The target is late endosomal/lysosomal adaptor and MAPK and MTOR activator 5, from Brachycera flies, and the starting design is an 86-residue minibinder. All structures and binding outcomes here are computed predictions, and none has been measured in an assay.

Target sequence: MEQQLEKVLAEIAARQDTVGALLANRQGLCLGTKGDIDPNVSGIGMAISEQVAKLELNATAPATICLYSGNKRCVIQKDGEITGVIFKQPTGTSATAPSN

Starting design: QSRRERRRRSLAERLSNILERLREVEPYEGLPIEDLRGFEEIAREAARRGGMAVAARIIWLKPDGRVEIRDLPMVVPPEMAEFFRR

Predicted starting complex, target first:
Amino acid sequence: MEQQLEKVLAEIAARQDTVGALLANRQGLCLGTKGDIDPNVSGIGMAISEQVAKLELNATAPATICLYSGNKRCVIQKDGEITGVIFKQPTGTSATAPSN
Amino acid sequence: QSRRERRRRSLAERLSNILERLREVEPYEGLPIEDLRGFEEIAREAARRGGMAVAARIIWLKPDGRVEIRDLPMVVPPEMAEFFRR
Repeated sequence: MEQQLEKVLAEIAARQDTVGALLANRQGLCLGTKGDIDPNVSGIGMAISEQVAKLELNATAPATICLYSGNKRCVIQKDGEITGVIFKQPTGTSATAPSN
Repeated sequence: QSRRERRRRSLAERLSNILERLREVEPYEGLPIEDLRGFEEIAREAARRGGMAVAARIIWLKPDGRVEIRDLPMVVPPEMAEFFRR
């Protein structure tokens, strides 16, 4: 169970623009993180999802929430009992960062 | 297959769906945050809470397969705001 979560988190975090990933359960409790993301963000992701649900009074379908400021992005997704929070940032740095 | 097997497969499917939706998220091409309806109120609220006003794009997938999109400002608390500020 926990090995599957780590593998999925590692896959999400390995994407070039992703700097951190977090998965939370239905209660907003952090199931795990990878990369540069604070585990306490799990509760924030759930709170934002609840605020968004209030914007659509008949929203029975899950929403995808993308937060933007500058060129940084946070994606919040709920699918049943799992909520994902992903921090994304375009980087000029590849895995083979140029020597300075 | 047992109920336990169906539940484990469902978890794997949910994780995979999150990955797929991450790939489908396009770069933000909406209005600047200051042009979004309600920005000034949200900016004041963010200042009160010590957080930050950010542009939000909300994407609803309707049961019949239609996609609805709404852009609005939202407050993020300090713990999440730190990511955007650094």

The binder's first strand pairs with a target strand, with Ala55, Arg57 and Ile59 making backbone hydrogen bonds to target Tyr68, Cys66 and Thr64. Its first helix lies across target Val8, Ile12, Leu23, Ile82 and Ile86. Its third helix sets Met80, Phe83 and Phe84 against a patch that includes target Leu67, Lys72, Cys74 and Phe87.

Each variant is compared with the working design, the best so far, which is initially the starting design. Residues belong to the binder unless assigned to the target.

Glutamine in place of Arg23, in the first helix, leaves predicted binding as it is. The arginine sits against target Arg15, one positive charge beside another. Glutamine keeps the packing and removes the like charge, so any repulsion appears to cost little. The mutation is not kept.

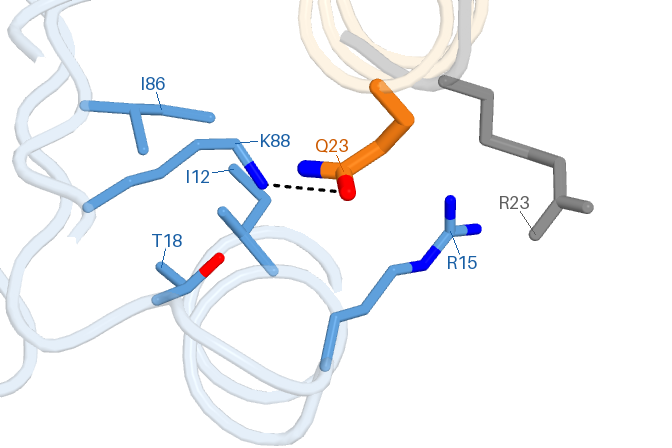
Glutamine in place of Arg23 near target Arg15, with the old side chain gray, the new one orange and target residues blue. Here and below, any dashes link polar atoms that lie close in one sampled model; the discussion ignores those that don't recur across predictions.

The variant with tryptophan in place of Ile18, also in the first helix, has higher predicted affinity than the working design. Isoleucine only grazes target Gln77, Ile82 and Gly84. Tryptophan packs against all of them, reaches target Ile12, Leu23 and Asp79, and hydrogen bonds with the backbone of target Gln77. Its broad ring probably fills space that isoleucine leaves open, while the ring NH offers a polar anchor. This becomes the working design.

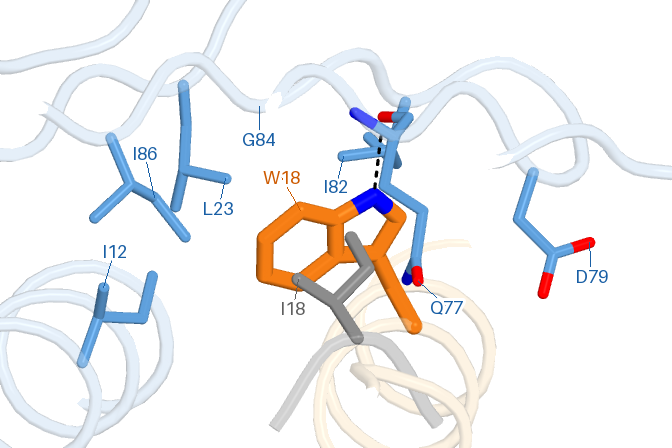
Tryptophan in place of Ile18, among target Ile12, Leu23, Gln77 and Ile82.

With glutamate in place of Arg8, the binder is expected to hold the target about as tightly as before. Either side chain rests on target Met1 from the start of the first helix, which suggests that charge matters little here. Arg8 stays.

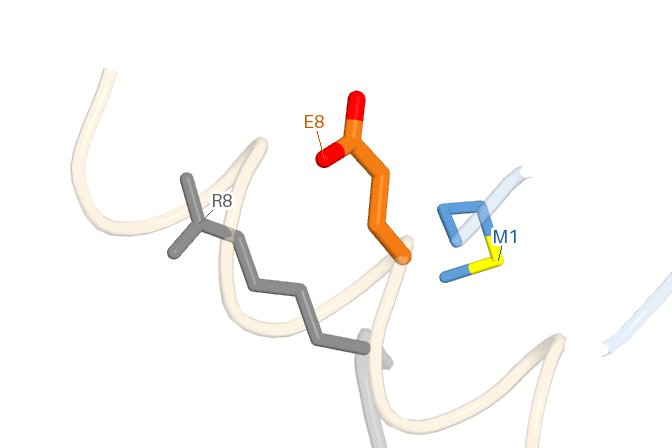
Glutamate in place of Arg8, beside target Met1.

Lysine in place of Arg14 makes no real difference to predicted binding. This first-helix arginine forms a salt bridge with target Glu81, and lysine, also long and positive, preserves it. The working design is unchanged.

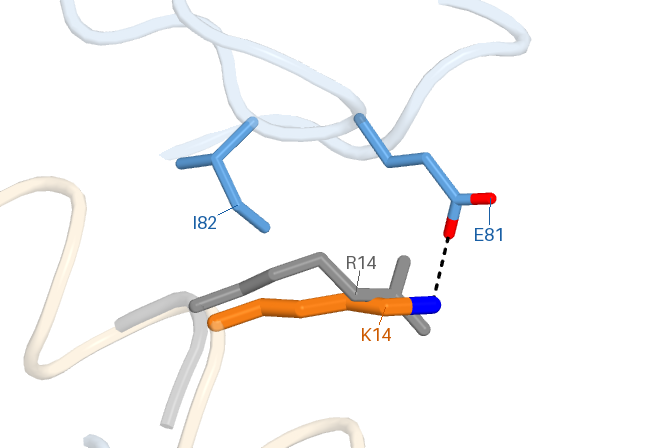
Lysine in place of Arg14, near target Glu81 and Ile82.

A variant with lysine in place of Arg86, the last residue, roughly matches the working design in computed affinity. The backbone hydrogen bond to target Lys72 survives, but the salt bridge to target Asp36 is lost. That charge pair seems to contribute little, as is common at a flexible chain end. Arg86 stays.

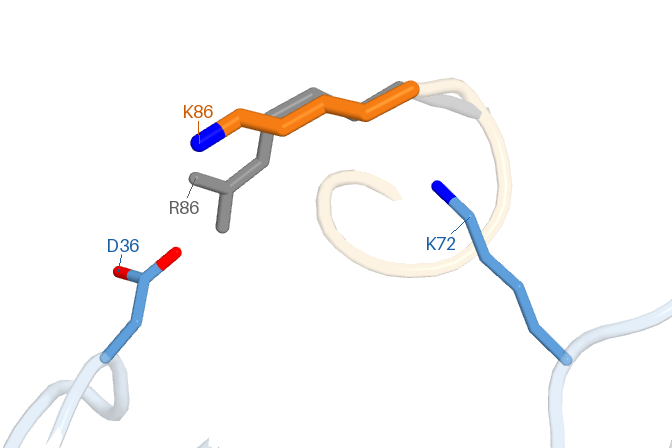
Lysine in place of Arg86, near target Asp36 and Lys72.

With tryptophan in place of Ala56 and glutamine in place of Phe84, the binder is predicted to bind less tightly. On the first strand, Trp56 gains packing against target Ile48, Val52, Ile65 and Leu67, where alanine has little contact. In the third helix, however, phenylalanine nestles among target Leu67, Tyr68, Ser69, Lys72, Arg73 and Cys74, and polar glutamine hardly engages that site. Losing the ring is a plausible cause, though strain from the bulky Trp56 cannot be excluded. Both mutations are dropped.

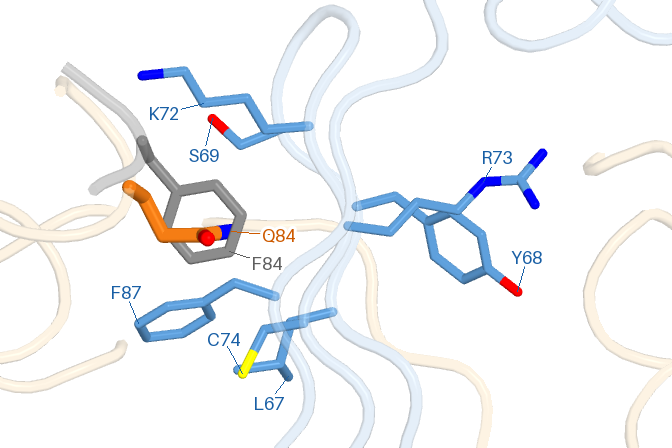
Glutamine in place of Phe84, among target Leu67, Ser69, Lys72 and Cys74.

Phenylalanine in place of Leu22, together with tryptophan in place of Phe83, leaves modelled binding about level. In the first helix, Phe22 packs on target Arg15, Gln77 and Ile86 as leucine does, but loses a hydrogen bond to that arginine. In the third, Trp83 keeps the contacts with target Val19, Lys72 and Phe87 and adds target Arg73 and Lys88. The larger rings fit without a net benefit, and the pair is set aside.

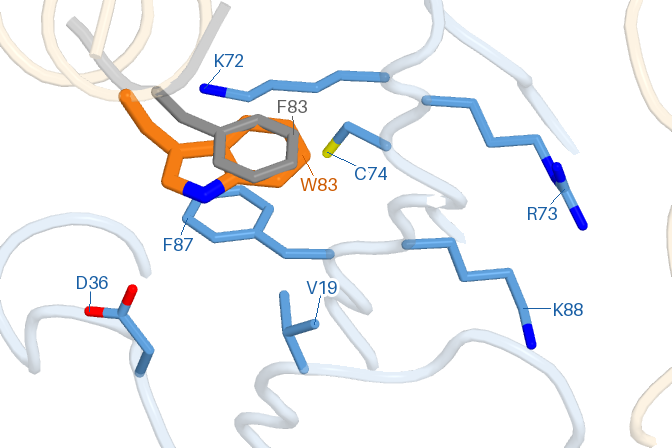
Tryptophan in place of Phe83, near target Val19, Lys72, Phe87 and Lys88.

The variant with glutamine in place of Arg21 and leucine in place of Phe84 has lower predicted affinity. In the first helix, Gln21 gives up the arginine's packing and salt bridge with target Asp79. Leucine is hydrophobic, but of the ring's partners it retains only target Ser69. Either loss could be responsible, although both weakened variants lack Phe84, which suggests that this site needs a large, flat side chain. Neither mutation is kept.

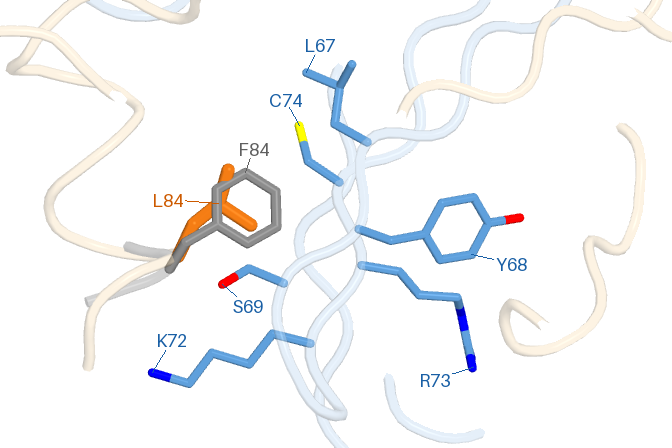
Leucine in place of Phe84, near target Leu67, Ser69 and Lys72.

With proline in place of Glu34 and tryptophan in place of Phe83, the binder is predicted to bind more tightly. Position 34 lies in a loop and makes no lasting target contact with either residue. Trp83 stays on target Lys72 and Phe87, exchanging target Val19 for target Arg73, while Glu26 gains a salt bridge to target Arg15. Proline may stiffen the loop in a useful shape, but the contacts do not settle the cause. Trp83 brings no net gain alongside Phe22, so the credit here belongs to the pair. Both mutations join Trp18 in the working design.

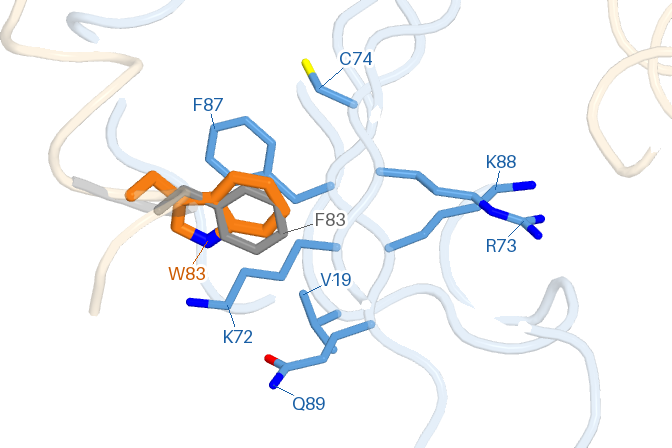
Tryptophan in place of Phe83, near target Lys72, Arg73 and Phe87.

Leucine in place of Met52 and glutamine in place of Glu79 leave predicted binding essentially unchanged. Position 52, on the first strand, only brushes target Ser69 either way. Gln79, in the third helix, leans on target Ile44 as glutamate does, a contact that needs no charge. Neither is adopted.

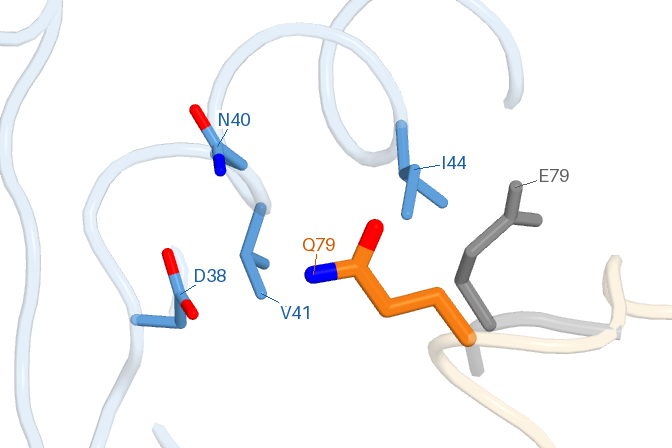
Glutamine in place of Glu79, near target Val41 and Ile44.

A variant with serine in place of Arg14 has about the same computed affinity. In the current working design the arginine only skims target Gly80, Glu81 and Ile82, so there is probably little to lose. Serine packs on target Ile82, but is not carried forward.

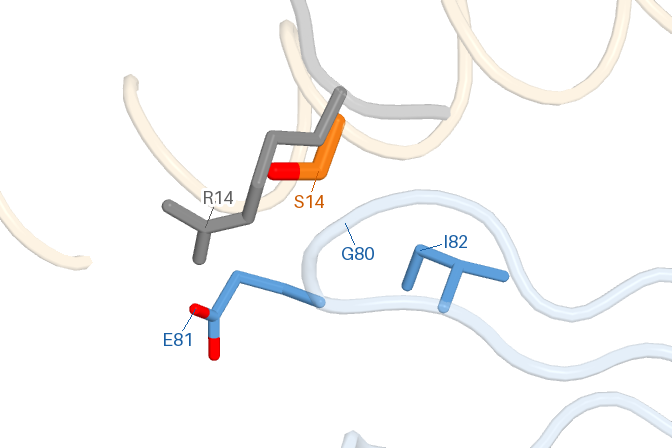
Serine in place of Arg14, beside target Gly80, Glu81 and Ile82.

With lysine in place of Leu19, the binder is expected to bind about equally well. This first-helix position faces target Glu11, and lysine turns a packing contact into a salt bridge. The cost of stripping water from the charges may offset their attraction. Leu19 stays.

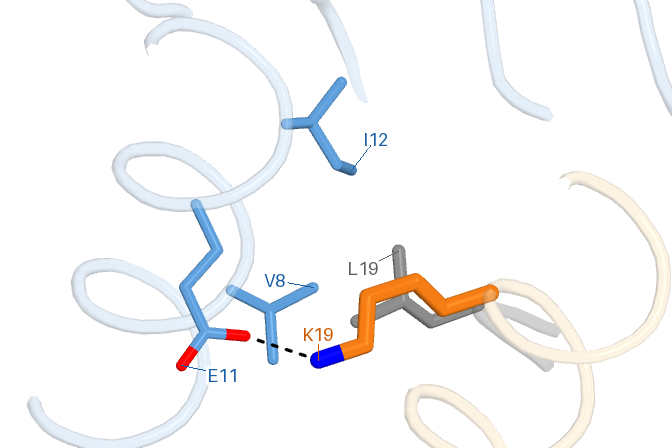
Lysine in place of Leu19, near target Val8, Glu11 and Ile12.

Phenylalanine in place of Leu19, with arginine in place of Glu29, leaves predicted binding much as it is. Phe19 extends its packing from target Glu11 to target Val8, Ile12 and Arg15. Farther along the helix, Arg29 loses the glutamate's salt bridges to target Arg73 and Lys88 and sits near like charges, but keeps the backbone hydrogen bond to target Tyr68. Gains and losses may cancel, or both may be small. The working design stands.

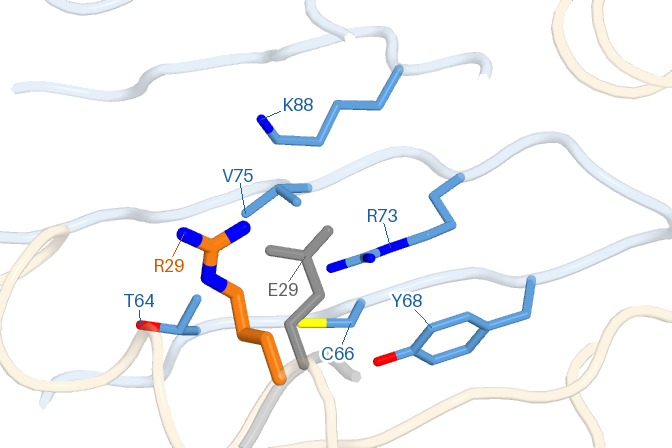
Arginine in place of Glu29, near target Tyr68, Arg73 and Lys88.

The variant with lysine in place of Arg23 is level with the working design in modelled affinity. Both side chains form a salt bridge with target Glu11 and lie close to the positive target Arg15, so the electrostatics hardly change. Arg23 stays.

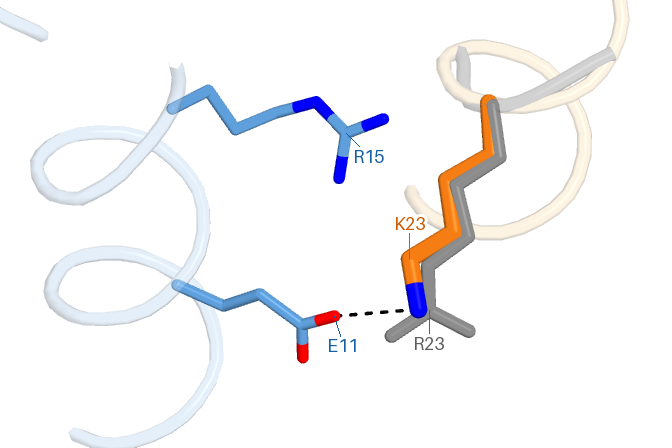
Lysine in place of Arg23, near target Glu11 and Arg15.

With methionine in place of Leu22 and isoleucine in place of Leu61, the binder is predicted to bind about as tightly. Flexible Met22 keeps target Gln77 and Ile86 and also reaches target Val75. Position 61, on the first strand, remains at the fringe near target Pro62. These swaps preserve hydrophobic character, and neither is kept.

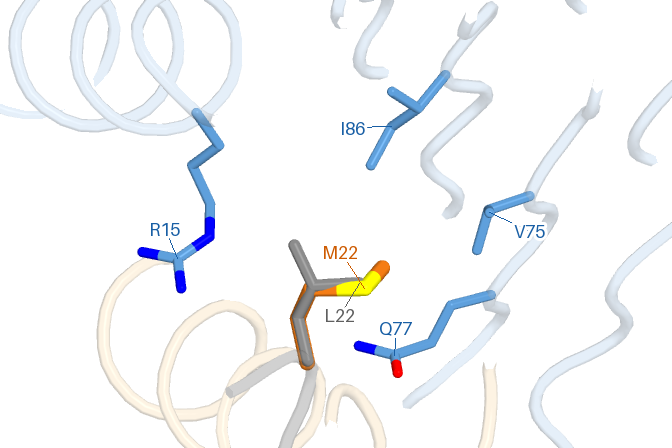
Methionine in place of Leu22, near target Val75, Gln77 and Ile86.

Phenylalanine in place of Leu19, now with isoleucine in place of Glu29, has little effect on predicted binding. Phe19 again broadens its contact, to target Ile12 and Arg15. Ile29 gives up the salt bridges, packs on target Cys66 and Val75, and keeps the backbone bond to target Tyr68. Alongside Phe19, at least, position 29 appears to accept a positive or neutral side chain. The pair is not adopted.

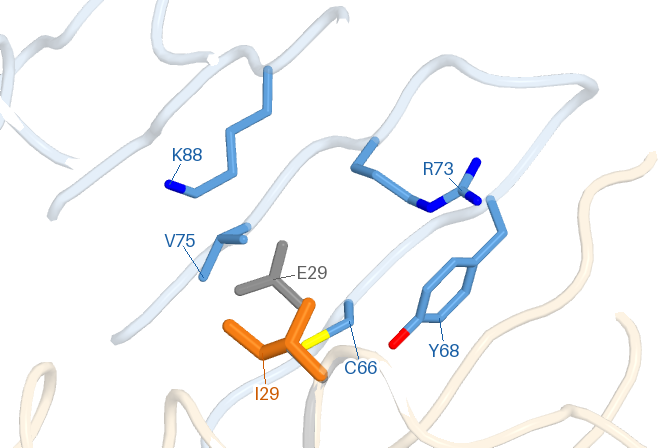
Isoleucine in place of Glu29, near target Cys66, Tyr68 and Val75.

A variant with leucine in place of both Met52 and Ile58 matches the working design in predicted affinity. Leu52 again makes only glancing contact with target Ser69. On the same strand, Leu58 keeps the packing on target Val52 and adds target Ile65, so either isomer seems to suit this nonpolar spot. The working design stays as it is.

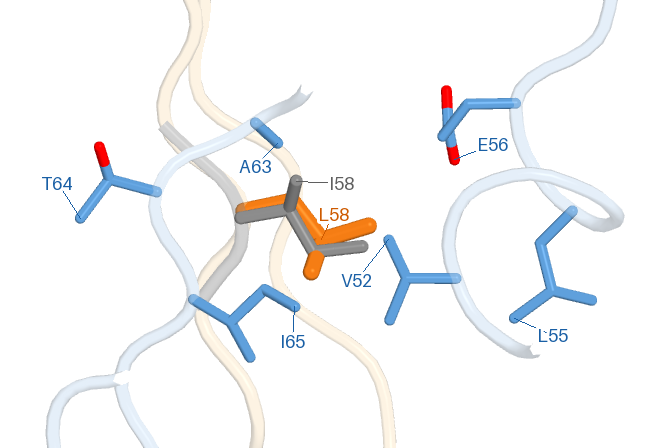
Leucine in place of Ile58, near target Val52 and Ile65.

The best design overall carries Trp18, Pro34 and Trp83. Its predicted binding is far better than that of the starting design, and its interface is modelled with confidence.

Final design: QSRRERRRRSLAERLSNWLERLREVEPYEGLPIPDLRGFEEIAREAARRGGMAVAARIIWLKPDGRVEIRDLPMVVPPEMAEWFRR

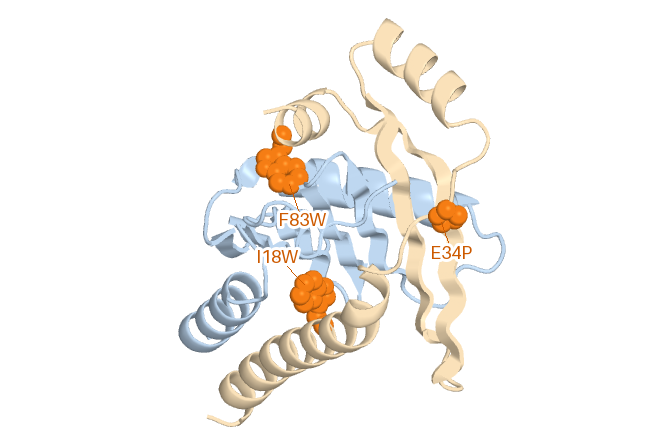
The final complex, with the target pale blue, the binder pale orange and the side chains that differ from the start as orange spheres.

For this target, the predictions favor large aromatic anchors on either side of a paired strand. The clearest is tryptophan at position 18, which packs among target Ile12, Leu23 and Ile82 and hydrogen bonds to the backbone. They also favor keeping phenylalanine at 84, against target Leu67 and Lys72, and combining tryptophan at 83, on target Phe87, with proline at 34. Backbone pairing through positions 55, 57 and 59 persists in the final model, as does hydrophobic packing from 22, 58 and 80.

Changes of charge at 8, 14, 19, 23, 29 and 79 bring no predicted gain, and extra contacts alone are no guarantee of one. The predictions argue against a smaller or polar residue at 84. They also suggest caution about adding bulk at 56 or breaking the salt bridge from Arg21 to target Asp79, although those changes are seen only together with the loss of Phe84.